The target was the Rho termination factor N-terminal domain-containing protein from Acinetobacter.

Target sequence: MKTTVVIALTSAVVIEGEIRKKGDEVEVSHALAQDLLRRGRGTLVEGDAEDQEIDLATLTKAQLIDFALQEYELELDASLTKDKLIEAIQAAAEAE

Starting antibody Fv, numbered sequentially along each chain: VH: QVQLVQSGAEVKKPGSSVKVSCKASGYIFGLFPISWVRQAPGQGLEYLGYINLQNDRTNYNDKFKGRVTITADKSTSTAYMELSSLRSEDTAVYYCARNGELKGKIAVDVWGQGTMVTVSS VL: DVVMTQSPLSLPVTLGQPASISCRSSQSLSLEDEDTYLYWFQQRPGQSPRRLIYKVSNRASGVPDRFSGSGSGTDFTLKISRVEAEDVGVYYCMQKVYRNRTFGQGTKLEIK

Predicted complex (target, then binder):
Amino acid sequence: MKTTVVIALTSAVVIEGEIRKKGDEVEVSHALAQDLLRRGRGTLVEGDAEDQEIDLATLTKAQLIDFALQEYELELDASLTKDKLIEAIQAAAEAE
Amino acid sequence: QVQLVQSGAEVKKPGSSVKVSCKASGYIFGLFPISWVRQAPGQGLEYLGYINLQNDRTNYNDKFKGRVTITADKSTSTAYMELSSLRSEDTAVYYCARNGELKGKIAVDVWGQGTMVTVSS
Amino acid sequence: DVVMTQSPLSLPVTLGQPASISCRSSQSLSLEDEDTYLYWFQQRPGQSPRRLIYKVSNRASGVPDRFSGSGSGTDFTLKISRVEAEDVGVYYCMQKVYRNRTFGQGTKLEIK
């Protein structure tokens, strides 16, 4: 098995004579991965695999309060709006 | 406190399967991926795969060629790793871990205590 | 697979002295406009591993500032500025740039 980089395409691209679509994950050489990334045609899969963005807006206020305490040891006031809870969590994440 | 607690040690015969459990507590289980790593006695670490609990997608190390299956039960906050067609070289401590990111920051790194799986005739 | 080669494999160190661990990859881990996904893990005797350094040089939460990471391309280094008794253990580098993540073989740090 050759050493390959996996790229998730963000637009249609011709690779090895075949049209590949937006959203396809392609296994390519390091050189081709460089080219695709430089042209803005994809994103690195392996590096970002466990680094999925957590959409805090999908959490309830109760879940946001628990999340802040669990992940940042941040005690948040239940009287805050959901938007303010999210803002406080994001600020704590940046301070780390 | 965020915690991952794994099932107990197992002794298996070659050709059989093992399913190791990893029960999460102290956090919202569905928000973070769970990864699996093993360590043969006196050896280094080897990656097995992960499950993304937001969408149930999995990724596996090709070395295992479909012998590994990673699943989860969100109702019990438990992840599972099943390894089939066991060989003596699969003897190892198996770890589950939560080591994802939150918006470009590393989330709290948590590992289970490990599960010894011994494969012997 | 990308081979990650650590040096030395055994590292006896006097308390209070610096330590340095090298990790070399068989293929470049650098990609244009991407962070370099090179990680360091610590495993103390009898314990599970823990993440020390992510993306070459960033300390994970709770990791003392005496630990630092550096490097690029194929050559990476973990440094401990002043070794303490609690630093005894095995250190692993890992890449998650290429398909199938791989770890180095480990460096055992001991107090002499």

Every structure and effect on binding here was a computational prediction, not a measurement.

The first design, heavy E101->T with light V97->L, was predicted to gain affinity and became the incumbent. In CDR-H3, heavy E101 had sat near the like-charged target D51, whereas threonine hydrogen-bonded to that residue's backbone and paired its main chain with target Q52 and I54. In CDR-L3, leucine rested against target V5 and L44, which valine had only grazed. Charge relief, fuller packing or both may have helped.

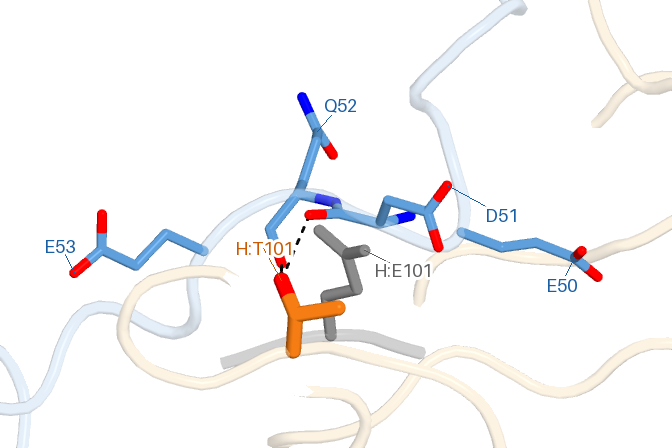
Heavy E101->T beside target E50 to E53, with the old side chain gray, the new one orange and target residues blue. Throughout, dashed lines are the polar contacts of just the one model drawn; some don't hold up in repeat predictions, and the text doesn't count them.

With heavy N59->D and V108->L, predicted affinity diminished versus the incumbent. Heavy N59 in CDR-H2 had hydrogen-bonded to target E46. Aspartate lost that contact, plausibly through repulsion, and heavy Y50 and R57 lost their bonds to the same glutamate. The CDR-H3 leucine gave up only a marginal contact with target E71.

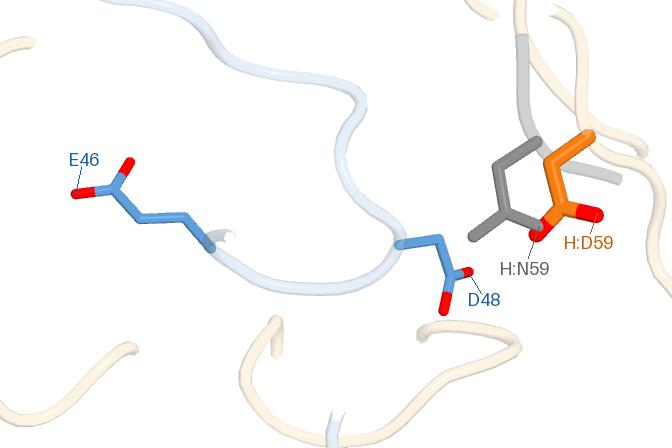
Heavy N59->D beside target E46 and D48.

The binder bearing heavy T101->E and L102->P was modelled to engage less tightly than the incumbent. Restoring glutamate removed the bonds to the target backbone at D51, Q52 and I54. Proline kept contact with target F67 and Y72 but lost L56 and A93.

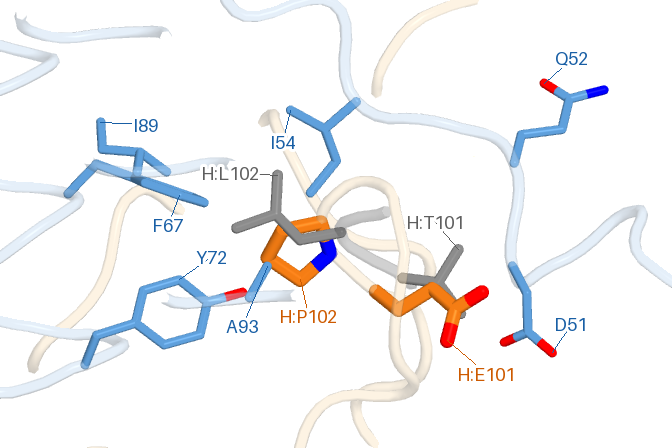
Heavy T101->E and L102->P near target D51, I54, F67 and Y72.

The short version for heavy T101->E with light K96->A was much worse predicted binding. Glutamate retained a backbone bond to target Q52, while alanine in CDR-L3 gave up lysine's salt bridge to target E50. Both edits made the binder more negative beside an acidic loop, a likely cause of the drop.

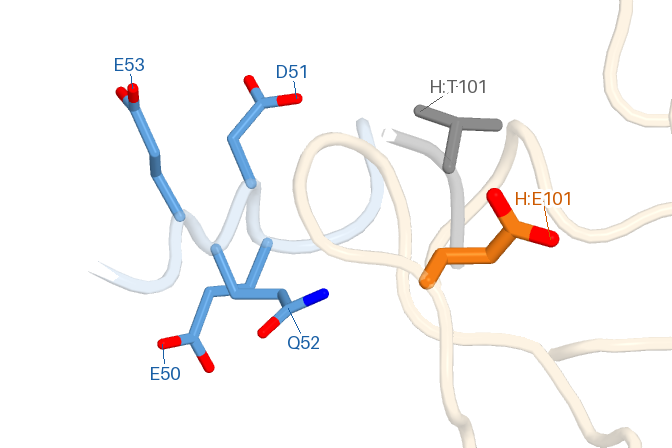
Heavy T101->E beside target E50 to E53.

By the model's account, heavy K103->R with light L97->I and R99->E likely diminished binding. The CDR-H3 arginine preserved lysine's contacts and added a hydrogen bond to target Q90. In CDR-L3, isoleucine scarcely reached target V5 and L44, and glutamate traded a salt bridge with target E27 for one with K2 while remaining near E27's negative charge.

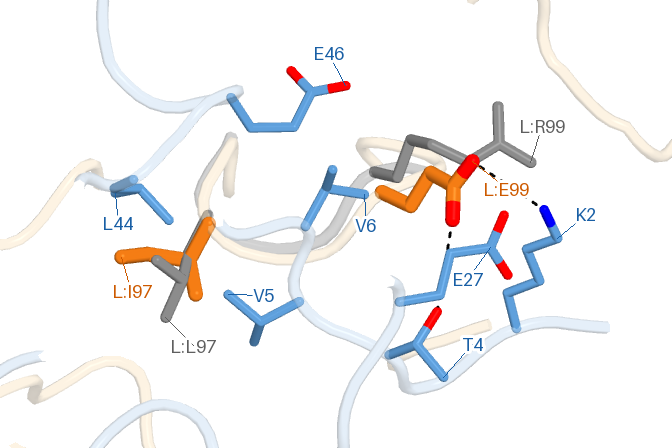
Light R99->E and L97->I near target K2, V5, E27 and L44.

The light Y98->N and R101->W design was expected to lose much of the incumbent's affinity. Its CDR-L3 tyrosine had lain across target T3, T4, V5 and H30, where asparagine offered only a bond to the T4 backbone. Tryptophan leaned on target G47 and E50 but could not replace arginine's salt bridge to E46.

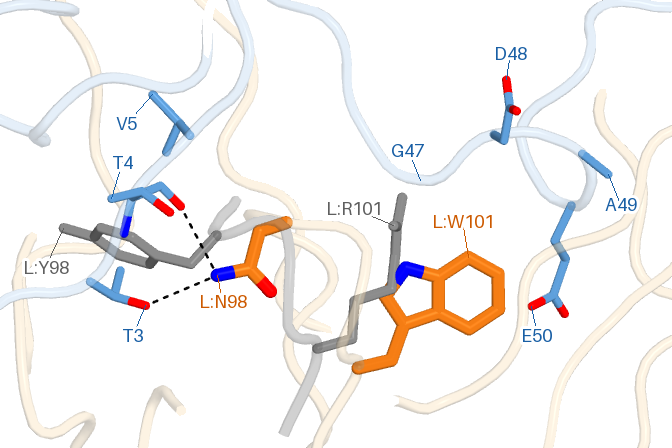
Light Y98->N and R101->W near target T3 to V5 and G47 to E50.

With heavy Q54->K and L102->I plus light E32->G, predicted affinity was roughly retained, and the incumbent stayed. The CDR-H2 lysine formed a salt bridge to target D55, and isoleucine remained against target F67, Y72 and A93. Glycine in CDR-L1 lost a backbone bond to target Q34, so gains and losses may have cancelled.

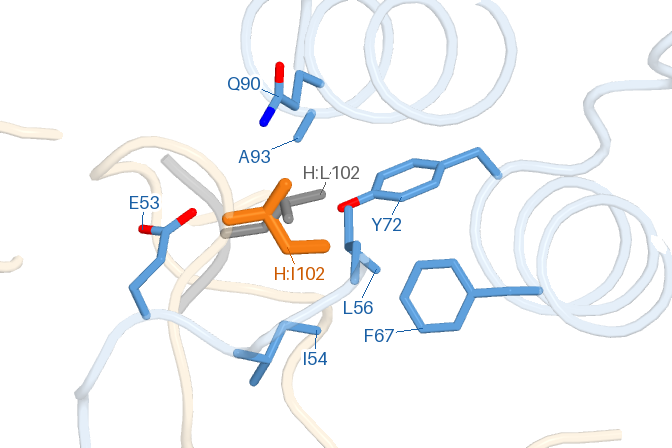
Heavy L102->I among target I54, F67, Y72 and A93.

The binder bearing heavy L102->W and light K96->Y was computed to engage less tightly than the incumbent. Tryptophan reached further, adding target I54, I89 and Q90, but neighbouring heavy T101 lost its main-chain pairing with target Q52 and I54. Tyrosine met target G47 and surrendered the salt bridge to E50. The broader packing apparently did not compensate.

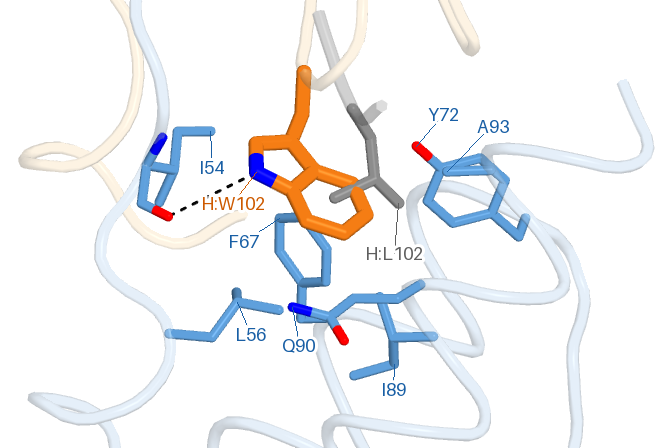
Heavy L102->W among target I54, F67, Y72 and I89.

For heavy T101->W with light R99->Y, the prediction was far worse binding. Tryptophan lay against the acidic target D48, D51 and E53, keeping the backbone bond to I54 but not those to D51 and Q52. Tyrosine preserved main-chain pairing with target T4 but lacked the charge to bridge to E27.

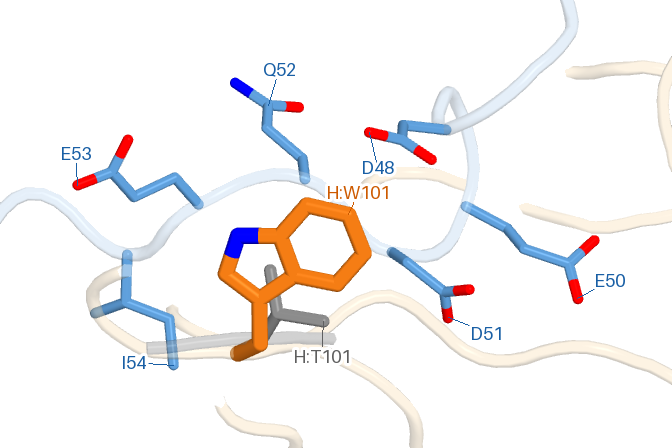
Heavy T101->W beside target D48, D51, E53 and I54.

According to the model, heavy G30->N and L102->V with light E34->G likely enhanced binding, and this design became the incumbent. Valine kept target F67 and A93 while releasing L56 and Y72. The CDR-L1 glycine gave up target L44, which light L31 picked up, and heavy position 30 in CDR-H1 had no lasting contact before or after. These contacts did not clearly explain the gain, though removing an acid may have suited this acidic target.

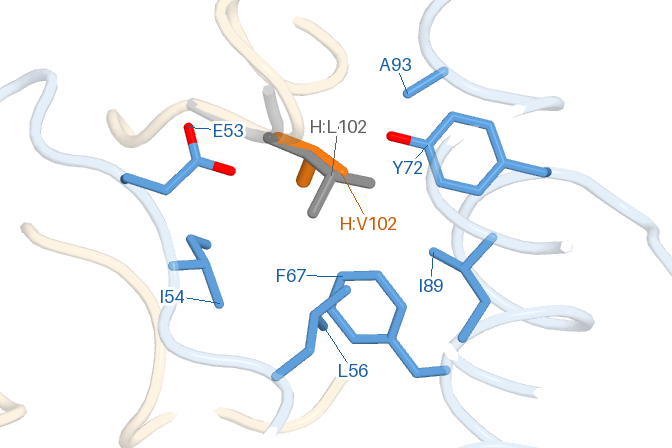
Heavy L102->V among target L56, F67, Y72 and A93.

The heavy N52->F and Q54->R design was predicted to lose affinity heavily. Phenylalanine in CDR-H2 exchanged a hydrogen bond to target Q52 for packing against A49 and E50, probably a poor trade on so polar a loop. Arginine, like the glutamine before it, only brushed the target.

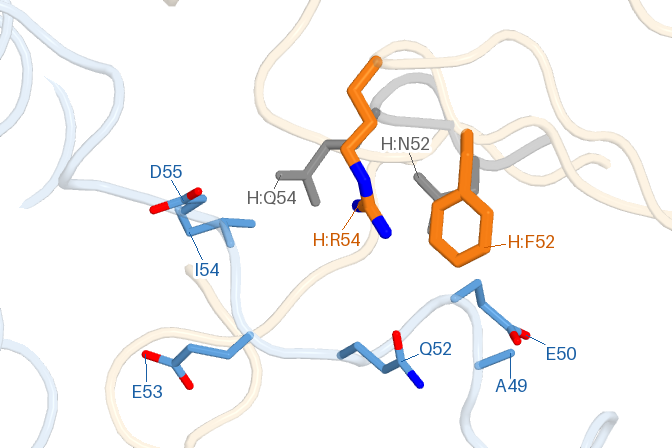
Heavy N52->F and Q54->R near target A49, E50, Q52 and D55.

With heavy P33->A and T58->I, computed affinity improved, giving a new incumbent. Alanine in CDR-H1 touched target E50 as proline had, and neither residue at heavy 58 in CDR-H2 held a contact. Nearby, heavy N52 and Q54 gained bonds to the target backbone at A49, E53 and D55, while CDR-H3 shed some contacts. The benefit may have come indirectly, through loop shape.

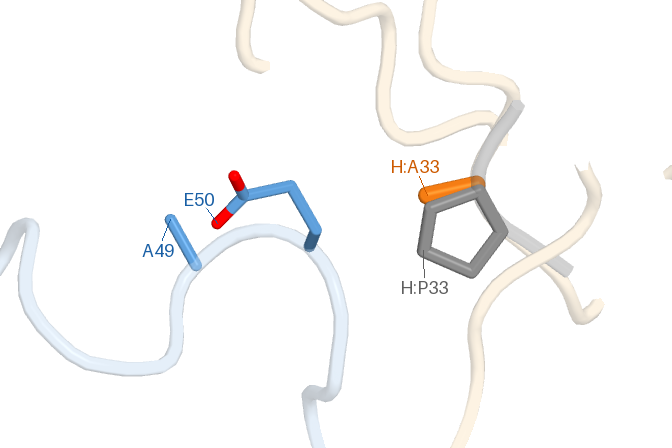
Heavy P33->A beside target A49 and E50.

The binder bearing heavy Y50->L and N59->H was modelled to engage far less tightly than the incumbent. Both original CDR-H2 residues had hydrogen-bonded to target E46. Leucine kept only the packing against target A49 and E50, histidine made glancing contacts, and heavy R57 lost its salt bridge to target E46.

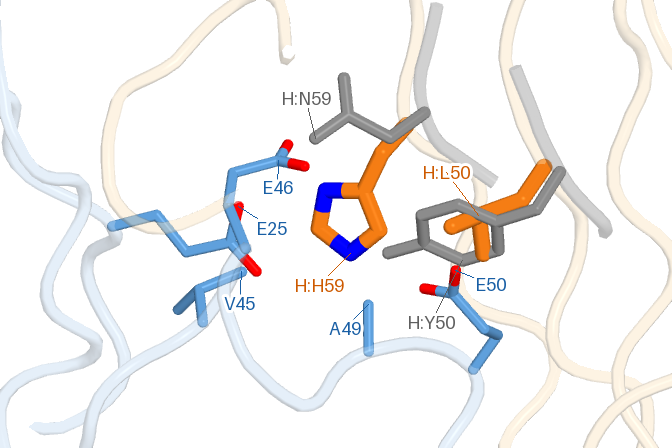
Heavy Y50->L and N59->H near target E46, A49 and E50.

The short version for heavy N55->S and G100->R with light Y39->V was little predicted change, so the incumbent stood. Arginine in CDR-H3 formed salt bridges to target E71 and E96 but lost glycine's backbone bond to D51. The CDR-H2 serine dropped a hydrogen bond to target Q52, and the CDR-L1 valine lost faint contacts with G47 and D48. The new bridges perhaps just offset these losses.

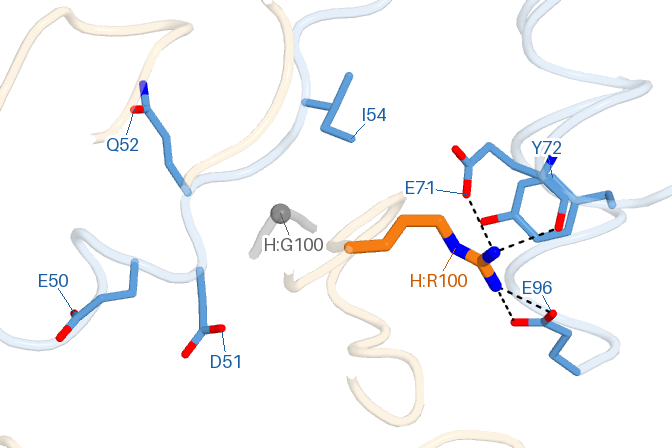
Heavy G100->R near target D51, E71, Y72 and E96.

From what the model said, light K55->V and N100->H likely diminished binding. The CDR-L2 lysine had formed a salt bridge to target D48, and the CDR-L3 asparagine had bonded to the backbone of target K2. Neither replacement kept a stable contact.

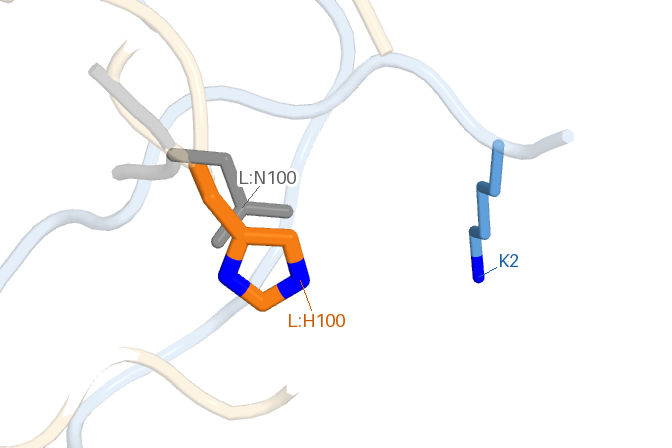
Light N100->H beside target K2.

The design with heavy F32->S and N59->I plus light L31->I was expected to lose a great deal of affinity. Serine removed CDR-H1's aromatic packing against target I54 and F67. Heavy I59 touched target V45 but lost the hydrogen bond to E46. In CDR-L1, isoleucine stayed on target H30, Q34 and L37, exchanging L44 for A33.

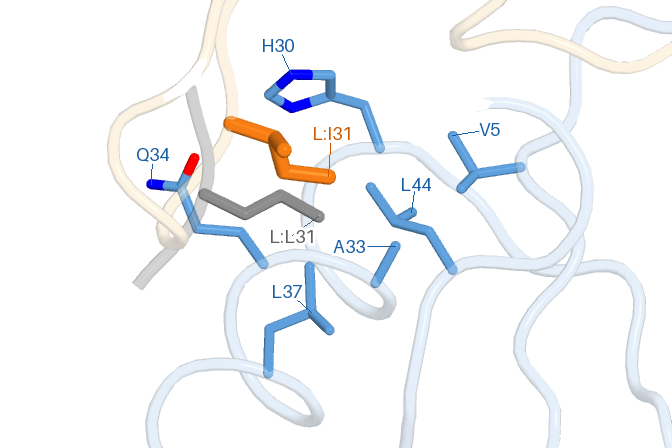
Light L31->I among target H30, A33, Q34, L37 and L44.

The best design overall carried heavy G30->N, P33->A, T58->I, E101->T and L102->V with light E34->G and V97->L. It was predicted to bind far better than the start, with a confidently modelled interface.

Final sequence: VH: QVQLVQSGAEVKKPGSSVKVSCKASGYIFNLFAISWVRQAPGQGLEYLGYINLQNDRINYNDKFKGRVTITADKSTSTAYMELSSLRSEDTAVYYCARNGTVKGKIAVDVWGQGTMVTVSS VL: DVVMTQSPLSLPVTLGQPASISCRSSQSLSLEDGDTYLYWFQQRPGQSPRRLIYKVSNRASGVPDRFSGSGSGTDFTLKISRVEAEDVGVYYCMQKLYRNRTFGQGTKLEIK

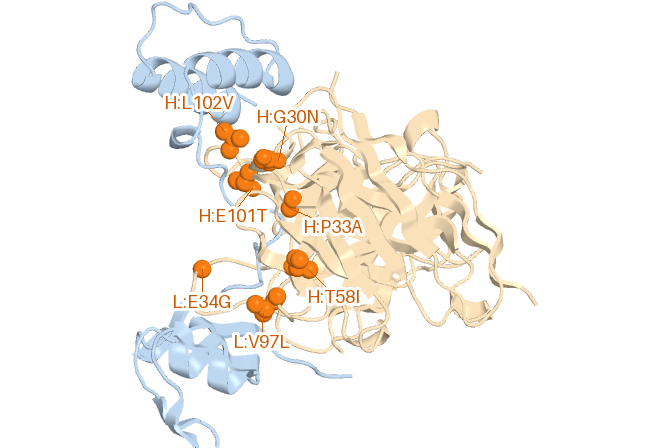
The whole final complex, with the target pale blue, the binder pale orange and side chains that differ from the start as orange spheres.

Because edits always came in groups, preferences at single positions remained inferences. The predictions favored hydrogen-bond donors and positive charges along the target's acidic loop from E46 to D55. Heavy Y50, R57 and N59 with light R101 surrounded target E46, light K55 and K96 met target D48 and D51, and the small, neutral heavy N52 and T101 bonded to the loop's backbone.

They also favored nonpolar cover on two patches. Heavy L31, F32 and a compact aliphatic residue at heavy 102 gathered around target F67. Light L31, L97 and the aromatic Y98 covered target V5, H30 and L44, with light R99 pairing with target E27 nearby.

Designs fared worse in prediction when they placed acids at heavy 59, heavy 101 or light 99, put bulky aromatics at heavy 52, 101 or 102, or stripped away the partners of target E46. Adding salt bridges to target D55, E71 or E96 brought no net predicted gain in the combinations tried.